Designing a nanobody against the transcriptional repressor NrdR

Target, NrdR from the Patescibacteria group (possibly one domain of the protein): MNCPKCHYNNTKVYDTRTTQSGKVTRRRRQCLECKHRFTTVEEVKIFDLMVKKRNGQEVIFSEKKLEQGIRKAFNKRPVDNAKIAKLVQDVIEDVLQASKNPISSVKVGKLVLKNLEKVDKVAFICYSAMFSNFDSVDDFINLVRPKS

Starting nanobody: QVQLQESGGGLVQAGGSLRLSCAASGNTSSIKVTGWYRQAPGKERELVASIYSGGSTNYADSVKGRFTISRDNAKNTVYLQMNSLKPEDTAVYYCAADTLGLGPKAYRDPEWMDYWGQGTQVTVSS

Predicted starting complex, target first:
């Protein structure tokens, strides 16, 4: 990291703090030449993540589109906005941990389904139907009837 | 975490039979569906048969009446009995499993399966 005052190319970190549930890291730095102190902020960006759709098209990963799809699975049922926000963040964390770019839309959909199954079975079923192109009652029965 | 290990592949003459085995280990109670896929040289991986934890089974049209998928819960093992084998059945056969139990048409796309074995070669000679 170059010093912003004298442009010397070697600085040391003397303090590190993490905020916002580990998403933002603040580092206090000192230039080894001019002793100037400054703070840098580190955060993970997801805007450079691409999603590969089933038709081969690549699109930018959209947190907003992810949230909209999750909300549709609740089909206007009353749901706490904090619950939706947590679901979205849990899926985003899973997407980032998958460490794939581009990530397939099937993989994203699978991560959504895994998180929904833990939280709301009705939303899980609705999302499955929207995403998996079911065409028979038997397909839905297999989703709603756990087997022994 | 689930691990899958195939066995039972080999060389067989046309009209012959083989039984493939897929032994599961790890968190096997989480498995909702197990499927057999095959991939012939130069072709896409295709779903051959699947079995759900509730016992329902599904087959590709090309193998109906010749192949039977079954499960032994005590051994955590899924079998594929392959009868009346043809040279066009020659492929690497893969066992796969998933924990969501989606509808059968979804698993025609192999990407929906989370866990995969290493594959076993089946060769059917004329």
């Amino acid at each position: 990291m170059n010093c912003p005052k004298c442009h010397y190319n070697n600085t040391k970190v003397y303090d590190t703090r993490t905020t916002q549930s580990g998403k933002v890291t603040r580092r206090r730095r000192q230039c080894l030449e001019c002793k100037h102190r400054f703070t840098t902020v580190e955060e993970v960006k997801i805007f450079d993540l691409m999603v590969k759709k089933r038709n081969g098209q690549e699109v930018i990963f959209s947190e907003k589109k992810l949230e909209q799809g999750i909300r549709k699975a609740f089909n206007k049922r009353p749901v706490d906005n904090a619950k939706i926000a947590k679901l979205v963040q849990d899926v985003i964390e899973d997407v980032l941990q998958a460490s794939k770019n581009p990530i397939s839309s099937v993989k994203v959909g699978k991560l959504v389904l895994k998180n929904l199954e833990k939280v709301d079975k009705v939303a899980f079923i609705c999302y499955s139907a929207m995403f998996s192109n079911f065409d028979s009652v038997d397909d839905f029965i297999n989703l709603v009837r756990p087997k022994s | 975490q689930v691990q899958l290990q195939e066995s039972g592949g080999g060389l067989v003459q046309a009209g012959g039979s083989l039984r493939l085995s897929c032994a599961a280990s790890g968190n096997t109670s989480s498995i909702k569906v197990t499927g057999w896929y095959r991939q012939a040289p130069g072709k896409e991986r295709e779903l051959v048969a699947s079995i759900y934890s509730g016992g329902s089974t599904n087959y590709a049209d090309s193998v109906k009446g010749r192949f039977t998928i079954s499960r032994d819960n005590a051994k955590n093992t899924v079998y594929l009995q392959m009868n009346s084998l043809k040279p066009e059945d020659t492929a690497v056969y893969y066992c796969a499993a998933d924990t969501l139990g989606l509808g059968p048409k979804a698993y025609r796309d192999p990407e929906w399966m989370d866990y995969w074995g290493q594959g076993t070669q089946v060769t059917v000679s004329s």

The site combines a helical target surface, including Val106, Lys110, Leu113, Lys114 and Phe131, with loops and a short helix near the C-terminus. The nanobody meets it mainly through CDR3. Residues are numbered sequentially along each chain, without an antibody numbering scheme. All structures and outcomes here are computed, so real binding may differ. Each round makes changes to the nanobody that is the running best and is judged against it.

What does Asp98Thr do in CDR3?

Prediction: The modelled interface holds level, and Asp98 stays. Aspartate forms a salt bridge with target Lys110, whereas threonine has no lasting contact. New backbone hydrogen bonds may compensate, from binder Glu111 and Met113 to target Lys110 and from binder Gly103 to target Ser132.

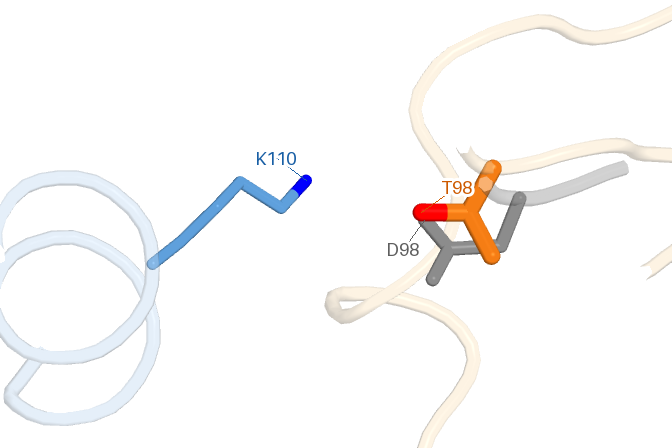
Asp98Thr beside target Lys110, with the old side chain gray, the new one orange and target residues blue. In every panel, a dashed line is a polar contact in that particular model; the text follows the consensus of the predictions, so the two can differ.

How does Asp114Trp, also in CDR3, fare?

Prediction: A large predicted loss, so Asp114 remains. Aspartate rests against target Lys110 and forms salt bridges with it and Lys114. With tryptophan, the model cannot place the nanobody reliably. A bulky, neutral ring probably suits these positive charges poorly.

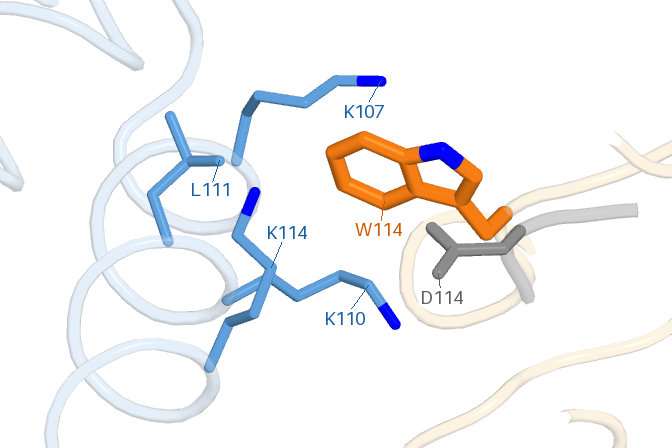
Asp114Trp with target Lys107, Lys110, Leu111 and Lys114.

What happens with Gly103Ser and Trp112Phe together in CDR3?

Prediction: The modelled interface improves, giving a new running best. Ser103 packs against target Phe134 and Asp139, which glycine only grazes. Phe112 keeps tryptophan's contacts with target Val106 and Phe131 and its backbone hydrogen bond to Lys110, but trades packing against Lys110 and Leu113 for Arg54. Binder Leu102 also reaches target Phe131. The fit may be snugger, though neither change can be credited alone.

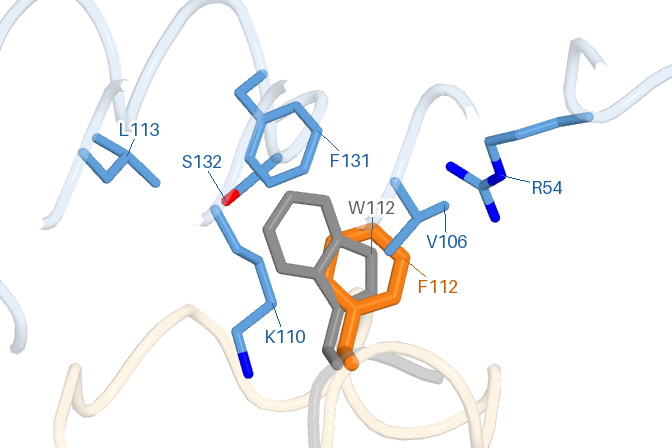
Trp112Phe among target Arg54, Val106, Lys110, Leu113, Phe131 and Ser132.

What is the effect of Leu102Met in CDR3?

Prediction: This design is less likely to bind, by the model, and leucine stays. Both side chains lie against target Leu113 and Phe131, so the contacts do not explain the loss. Branched leucine may fit this hydrophobic patch better than flexible methionine.

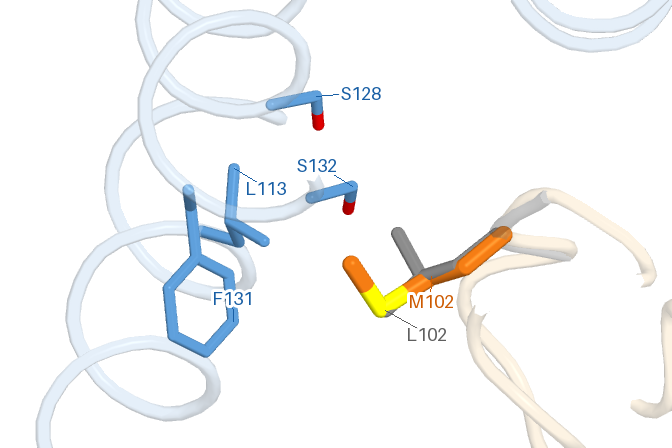
Leu102Met near target Leu113, Ser128, Phe131 and Ser132.

How about Gly54Ser in CDR2 with Asp98Ser in CDR3?

Prediction: The pair is predicted to destabilize the complex and is dropped. Position 54 skims target Lys147 either way. Ser98 loses the salt bridge to target Lys110, while binder Glu111 and Met113 gain backbone hydrogen bonds to that lysine. Threonine makes a similar trade at no cost, so the missing bridge need not be the cause.

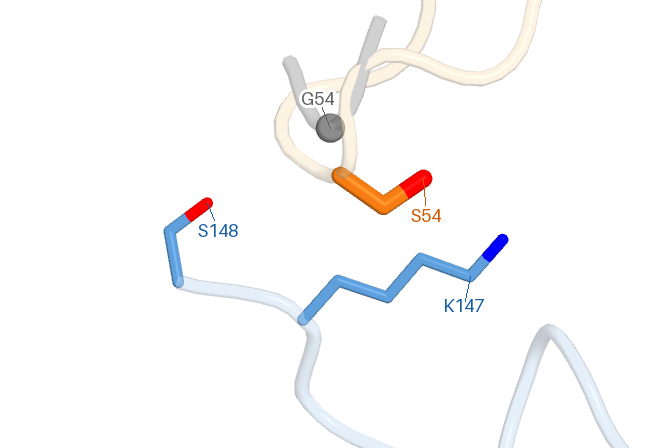
Gly54Ser beside target Lys147 and Ser148.

What follows from Ser53Asn in CDR2?

Prediction: The design is about as likely to bind, by the model, and Ser53 remains. Serine only brushes target Lys147 and Ser148, and asparagine makes no persistent contact, so little seems to be at stake.

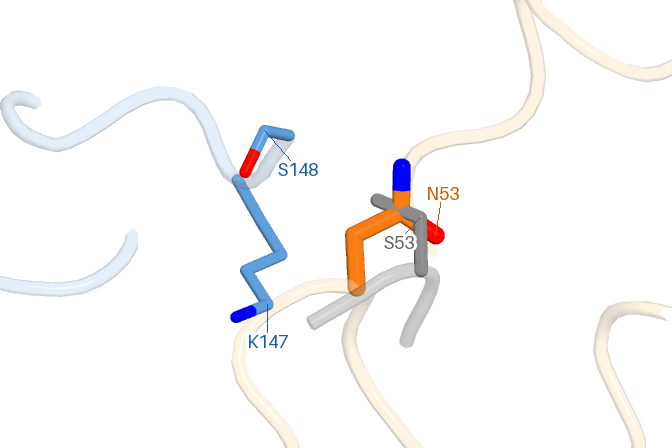
Ser53Asn near target Lys147 and Ser148.

What does Lys32Arg do in CDR1?

Prediction: A predicted gain, and Arg32 joins the running best. Lysine hardly reaches target Glu117. Arginine forms a salt bridge with it and a hydrogen bond to the backbone of target Leu143, while binder Tyr52 settles against target Asn142. Arginine's longer reach and broad guanidinium group probably let it serve both partners.

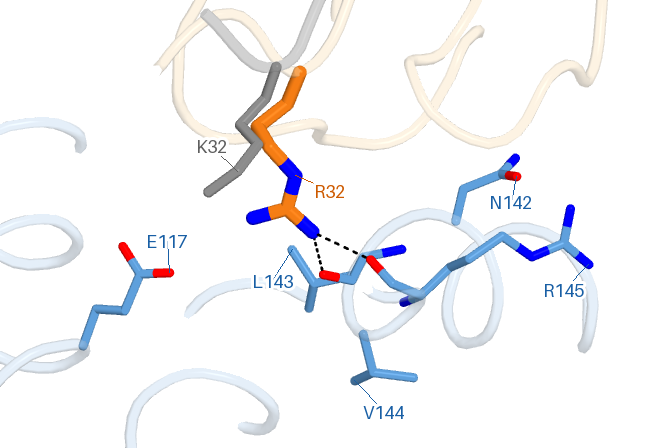
Lys32Arg with target Glu117, Asn142, Leu143, Val144 and Arg145.

How does Asp98Glu in CDR3 compare?

Prediction: The modelled interface deteriorates, so aspartate stays. Glutamate keeps the salt bridge to target Lys110 and adds packing against it. However, binder Ser56 loses its hydrogen bond to target Asn142, Leu102 leaves target Leu113, and Ser103 loses its bond to the backbone of target Ser132. The extra length may nudge the nanobody out of position.

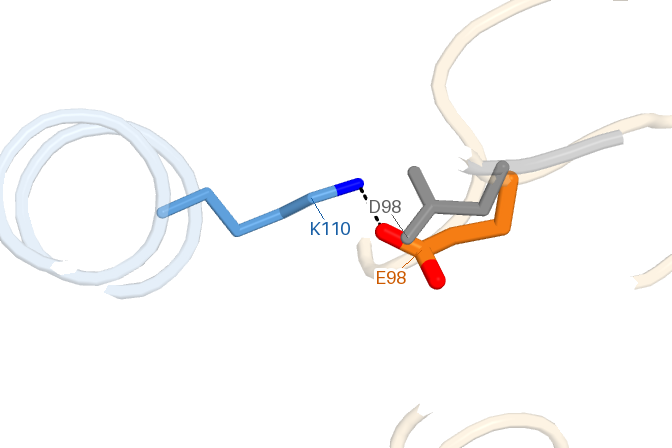
Asp98Glu beside target Lys110.

What comes of Ser56Arg in CDR2 with Asp109Pro in CDR3?

Prediction: The design is far less likely to bind, by the model, and both changes are discarded. Arg56 merely leans on target Asn142, where serine makes a hydrogen bond. Pro109 gives up aspartate's faint contact with target Val106. Binder Tyr52 also parts from target Asn142, and Leu102 from target Phe131. Arginine's bulk, proline's rigidity or both could be responsible.

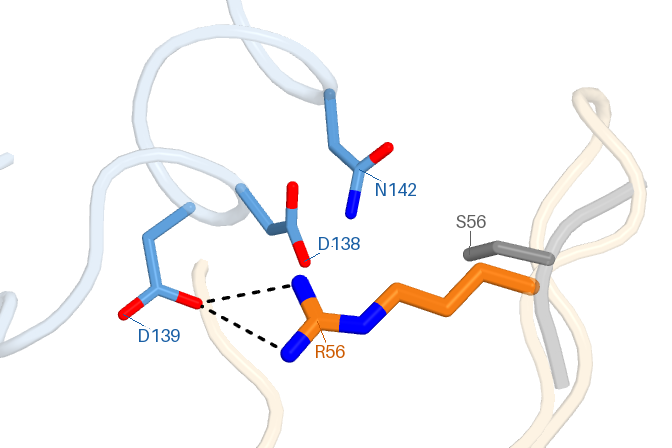
Ser56Arg near target Asp138, Asp139 and Asn142.

What is the result of Ser29Trp in CDR1?

Prediction: The modelled interface is essentially unchanged, and serine is retained. Both residues only graze target Lys147, suggesting that the large ring finds no pocket to fill.

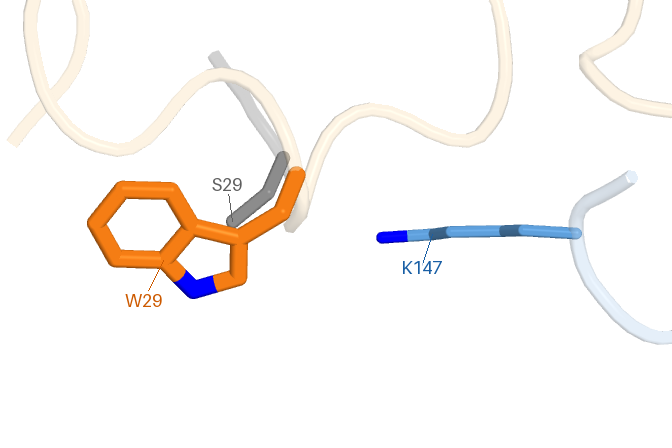
Ser29Trp beside target Lys147.

What does Gly101Asp do in CDR3?

Prediction: It is predicted to destabilize the complex and is not kept. Glycine sits lightly against target Asn142 and Leu143, while aspartate holds no contact and the nanobody shifts. Binder Arg32 loses its salt bridge to target Glu117, and Tyr52 and Ser56 let go of target Asn142. A charged group may be hard to accommodate beside the target's leucine.

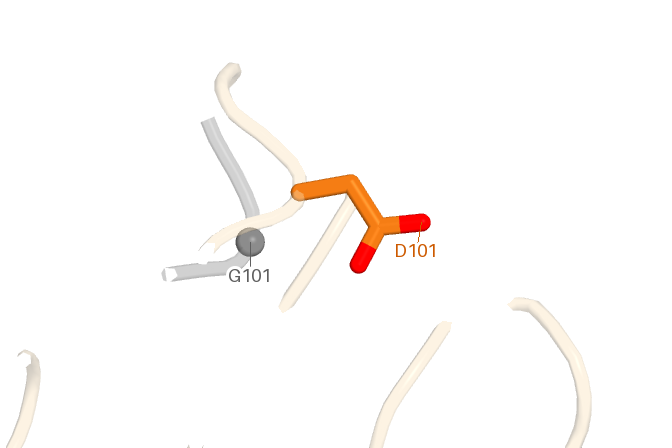
Gly101Asp, with no target residue near enough to be drawn.

How do Arg32Phe in CDR1 and Asp109Glu in CDR3 fare together?

Prediction: The modelled interface deteriorates sharply, and the running best stands. Phe32 only brushes target Asn142 and Leu143, forfeiting arginine's salt bridge to Glu117 and hydrogen bond to the Leu143 backbone. Glu109 loses a marginal contact with target Val106, and binder Leu102 leaves target Leu113. Losing arginine's polar links is a plausible cause, but Glu109 may share the blame.

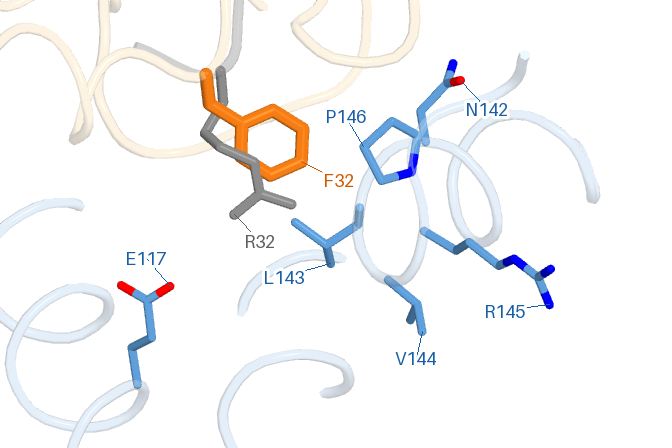
Arg32Phe with target Glu117 and the stretch from Asn142 to Pro146.

What about Ile31Leu in CDR1 with Gly54Asp in CDR2?

Prediction: A predicted loss, so neither carries forward. Leu31 lacks isoleucine's slight contact with target Lys147. Gly54 makes a backbone hydrogen bond to target Arg145, which Asp54 scarcely touches despite its opposite charge. Binder Tyr52 and Ser56 lose target Asn142, and Ser103 loses its bond to the backbone of target Ser132. CDR2 may need glycine's flexibility, although position 54 is never changed alone.

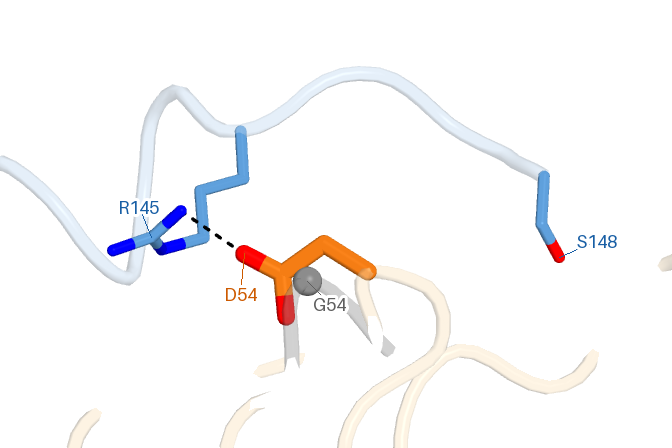
Gly54Asp near target Arg145 and Ser148.

What happens with Pro104Arg in CDR3?

Prediction: This design is more likely to bind, by the model, and becomes the running best. Proline hardly meets target Asp139, whereas Arg104 makes a backbone hydrogen bond to it. Binder Leu102 also gains packing against target Ser132. Replacing proline frees a backbone NH, which may explain the bond, and a positive charge should suit this acidic patch.

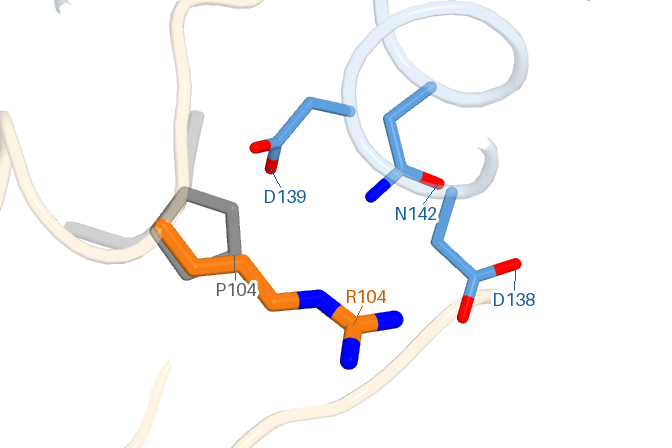
Pro104Arg with target Asp138, Asp139 and Asn142.

What is the effect of Ile31Arg in CDR1 with Ser103Thr in CDR3?

Prediction: The pair is predicted to destabilize the complex severely and is set aside. Position 31 swaps a light touch on target Lys147 for one on Ser148. Thr103 still packs against target Ser132, Phe134 and Asp139, but lacks serine's hydrogen bond to the Ser132 backbone. Binder Arg104 and Ser56 lose their bonds to target Asp139 and Asn142 respectively, and Leu102 leaves target Leu113. Threonine's methyl may crowd the loop, though Arg31 could also contribute.

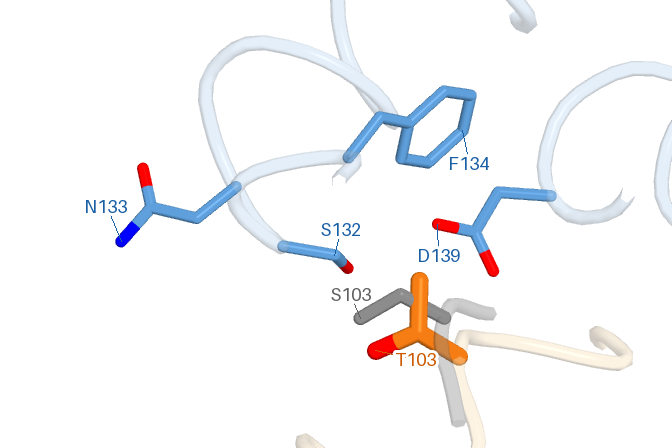
Ser103Thr among target Ser132, Asn133, Phe134 and Asp139.

How do Thr28Ile in CDR1 and Gly101Ala in CDR3 turn out?

Prediction: The modelled interface improves, and both changes are kept. Ile28 grazes target Lys147, where threonine has no stable contact. Ala101 packs against target Leu143, which glycine only skims. Binder Arg104 gains a salt bridge to target Asp139 and a hydrogen bond to Ser136, and binder Gly54 gains a backbone bond to target Ser148. Binder Arg32 moves clear of the like charge of target Lys121 but stops packing against Lys147, and Leu102 leaves target Leu113. A methyl plausibly suits this spot better than aspartate's charge, though the gain belongs to the pair.

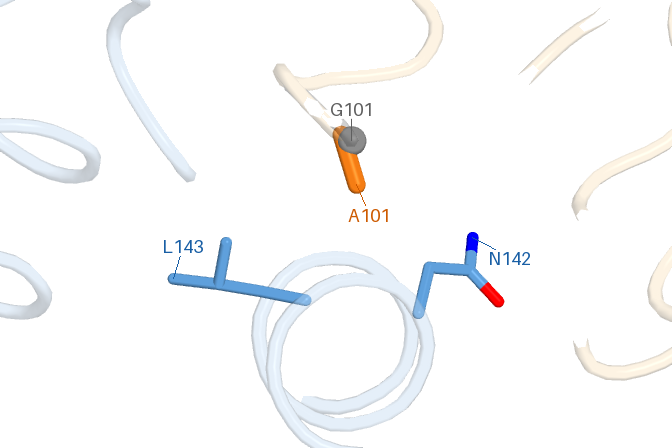
Gly101Ala beside target Asn142 and Leu143.

The best design overall carries Thr28Ile, Lys32Arg, Gly101Ala, Gly103Ser, Pro104Arg and Trp112Phe. By the model, it is far more likely to bind than the starting nanobody, and its interface is predicted with confidence.

Final nanobody: QVQLQESGGGLVQAGGSLRLSCAASGNISSIRVTGWYRQAPGKERELVASIYSGGSTNYADSVKGRFTISRDNAKNTVYLQMNSLKPEDTAVYYCAADTLALSRKAYRDPEFMDYWGQGTQVTVSS

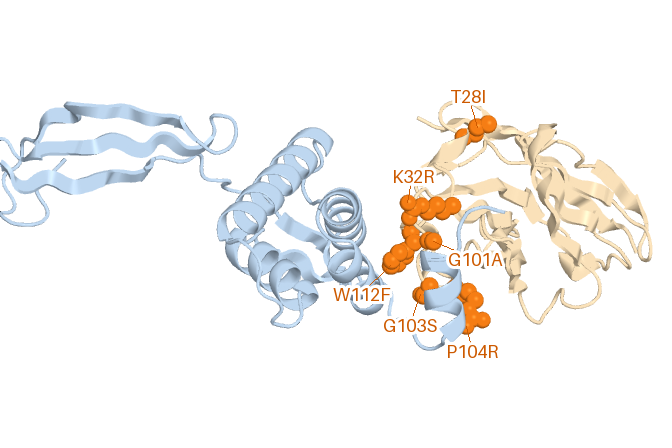
The whole final complex, with the target pale blue, the binder pale orange and side chains that differ from the start as orange spheres.

For this target, the predictions favor a CDR3 with a hydrophobic center and matched charges around it. Binder Leu100 covers target Leu113 and Phe124, Leu102 and Phe112 meet target Phe131, and Ala101 fits against target Leu143. Binder Asp114 pairs with target Lys110 and Lys114, while Asp98 also pairs with Lys110 but can give way to threonine. Positive side chains suit the target's acids: binder Arg32 at Glu117, Arg104 at Asp139 and Lys105 at Asp135. Small residues appear to suit the close approaches, with binder Ser103 bonding to target Ser132, Ser56 to target Asn142 and Gly54 to target Ser148.

The predictions disfavor tryptophan at binder position 114, aspartate at 101, methionine at 102 and glutamate at 98. Less certainly, since the evidence comes from paired changes, they argue against replacing binder Ile31, Arg32, Gly54, Ser56, Ser103 or Asp109, the last of which ends up in a salt bridge with target Arg54. The larger side chains tried at binder positions 29 and 53 bring no predicted benefit.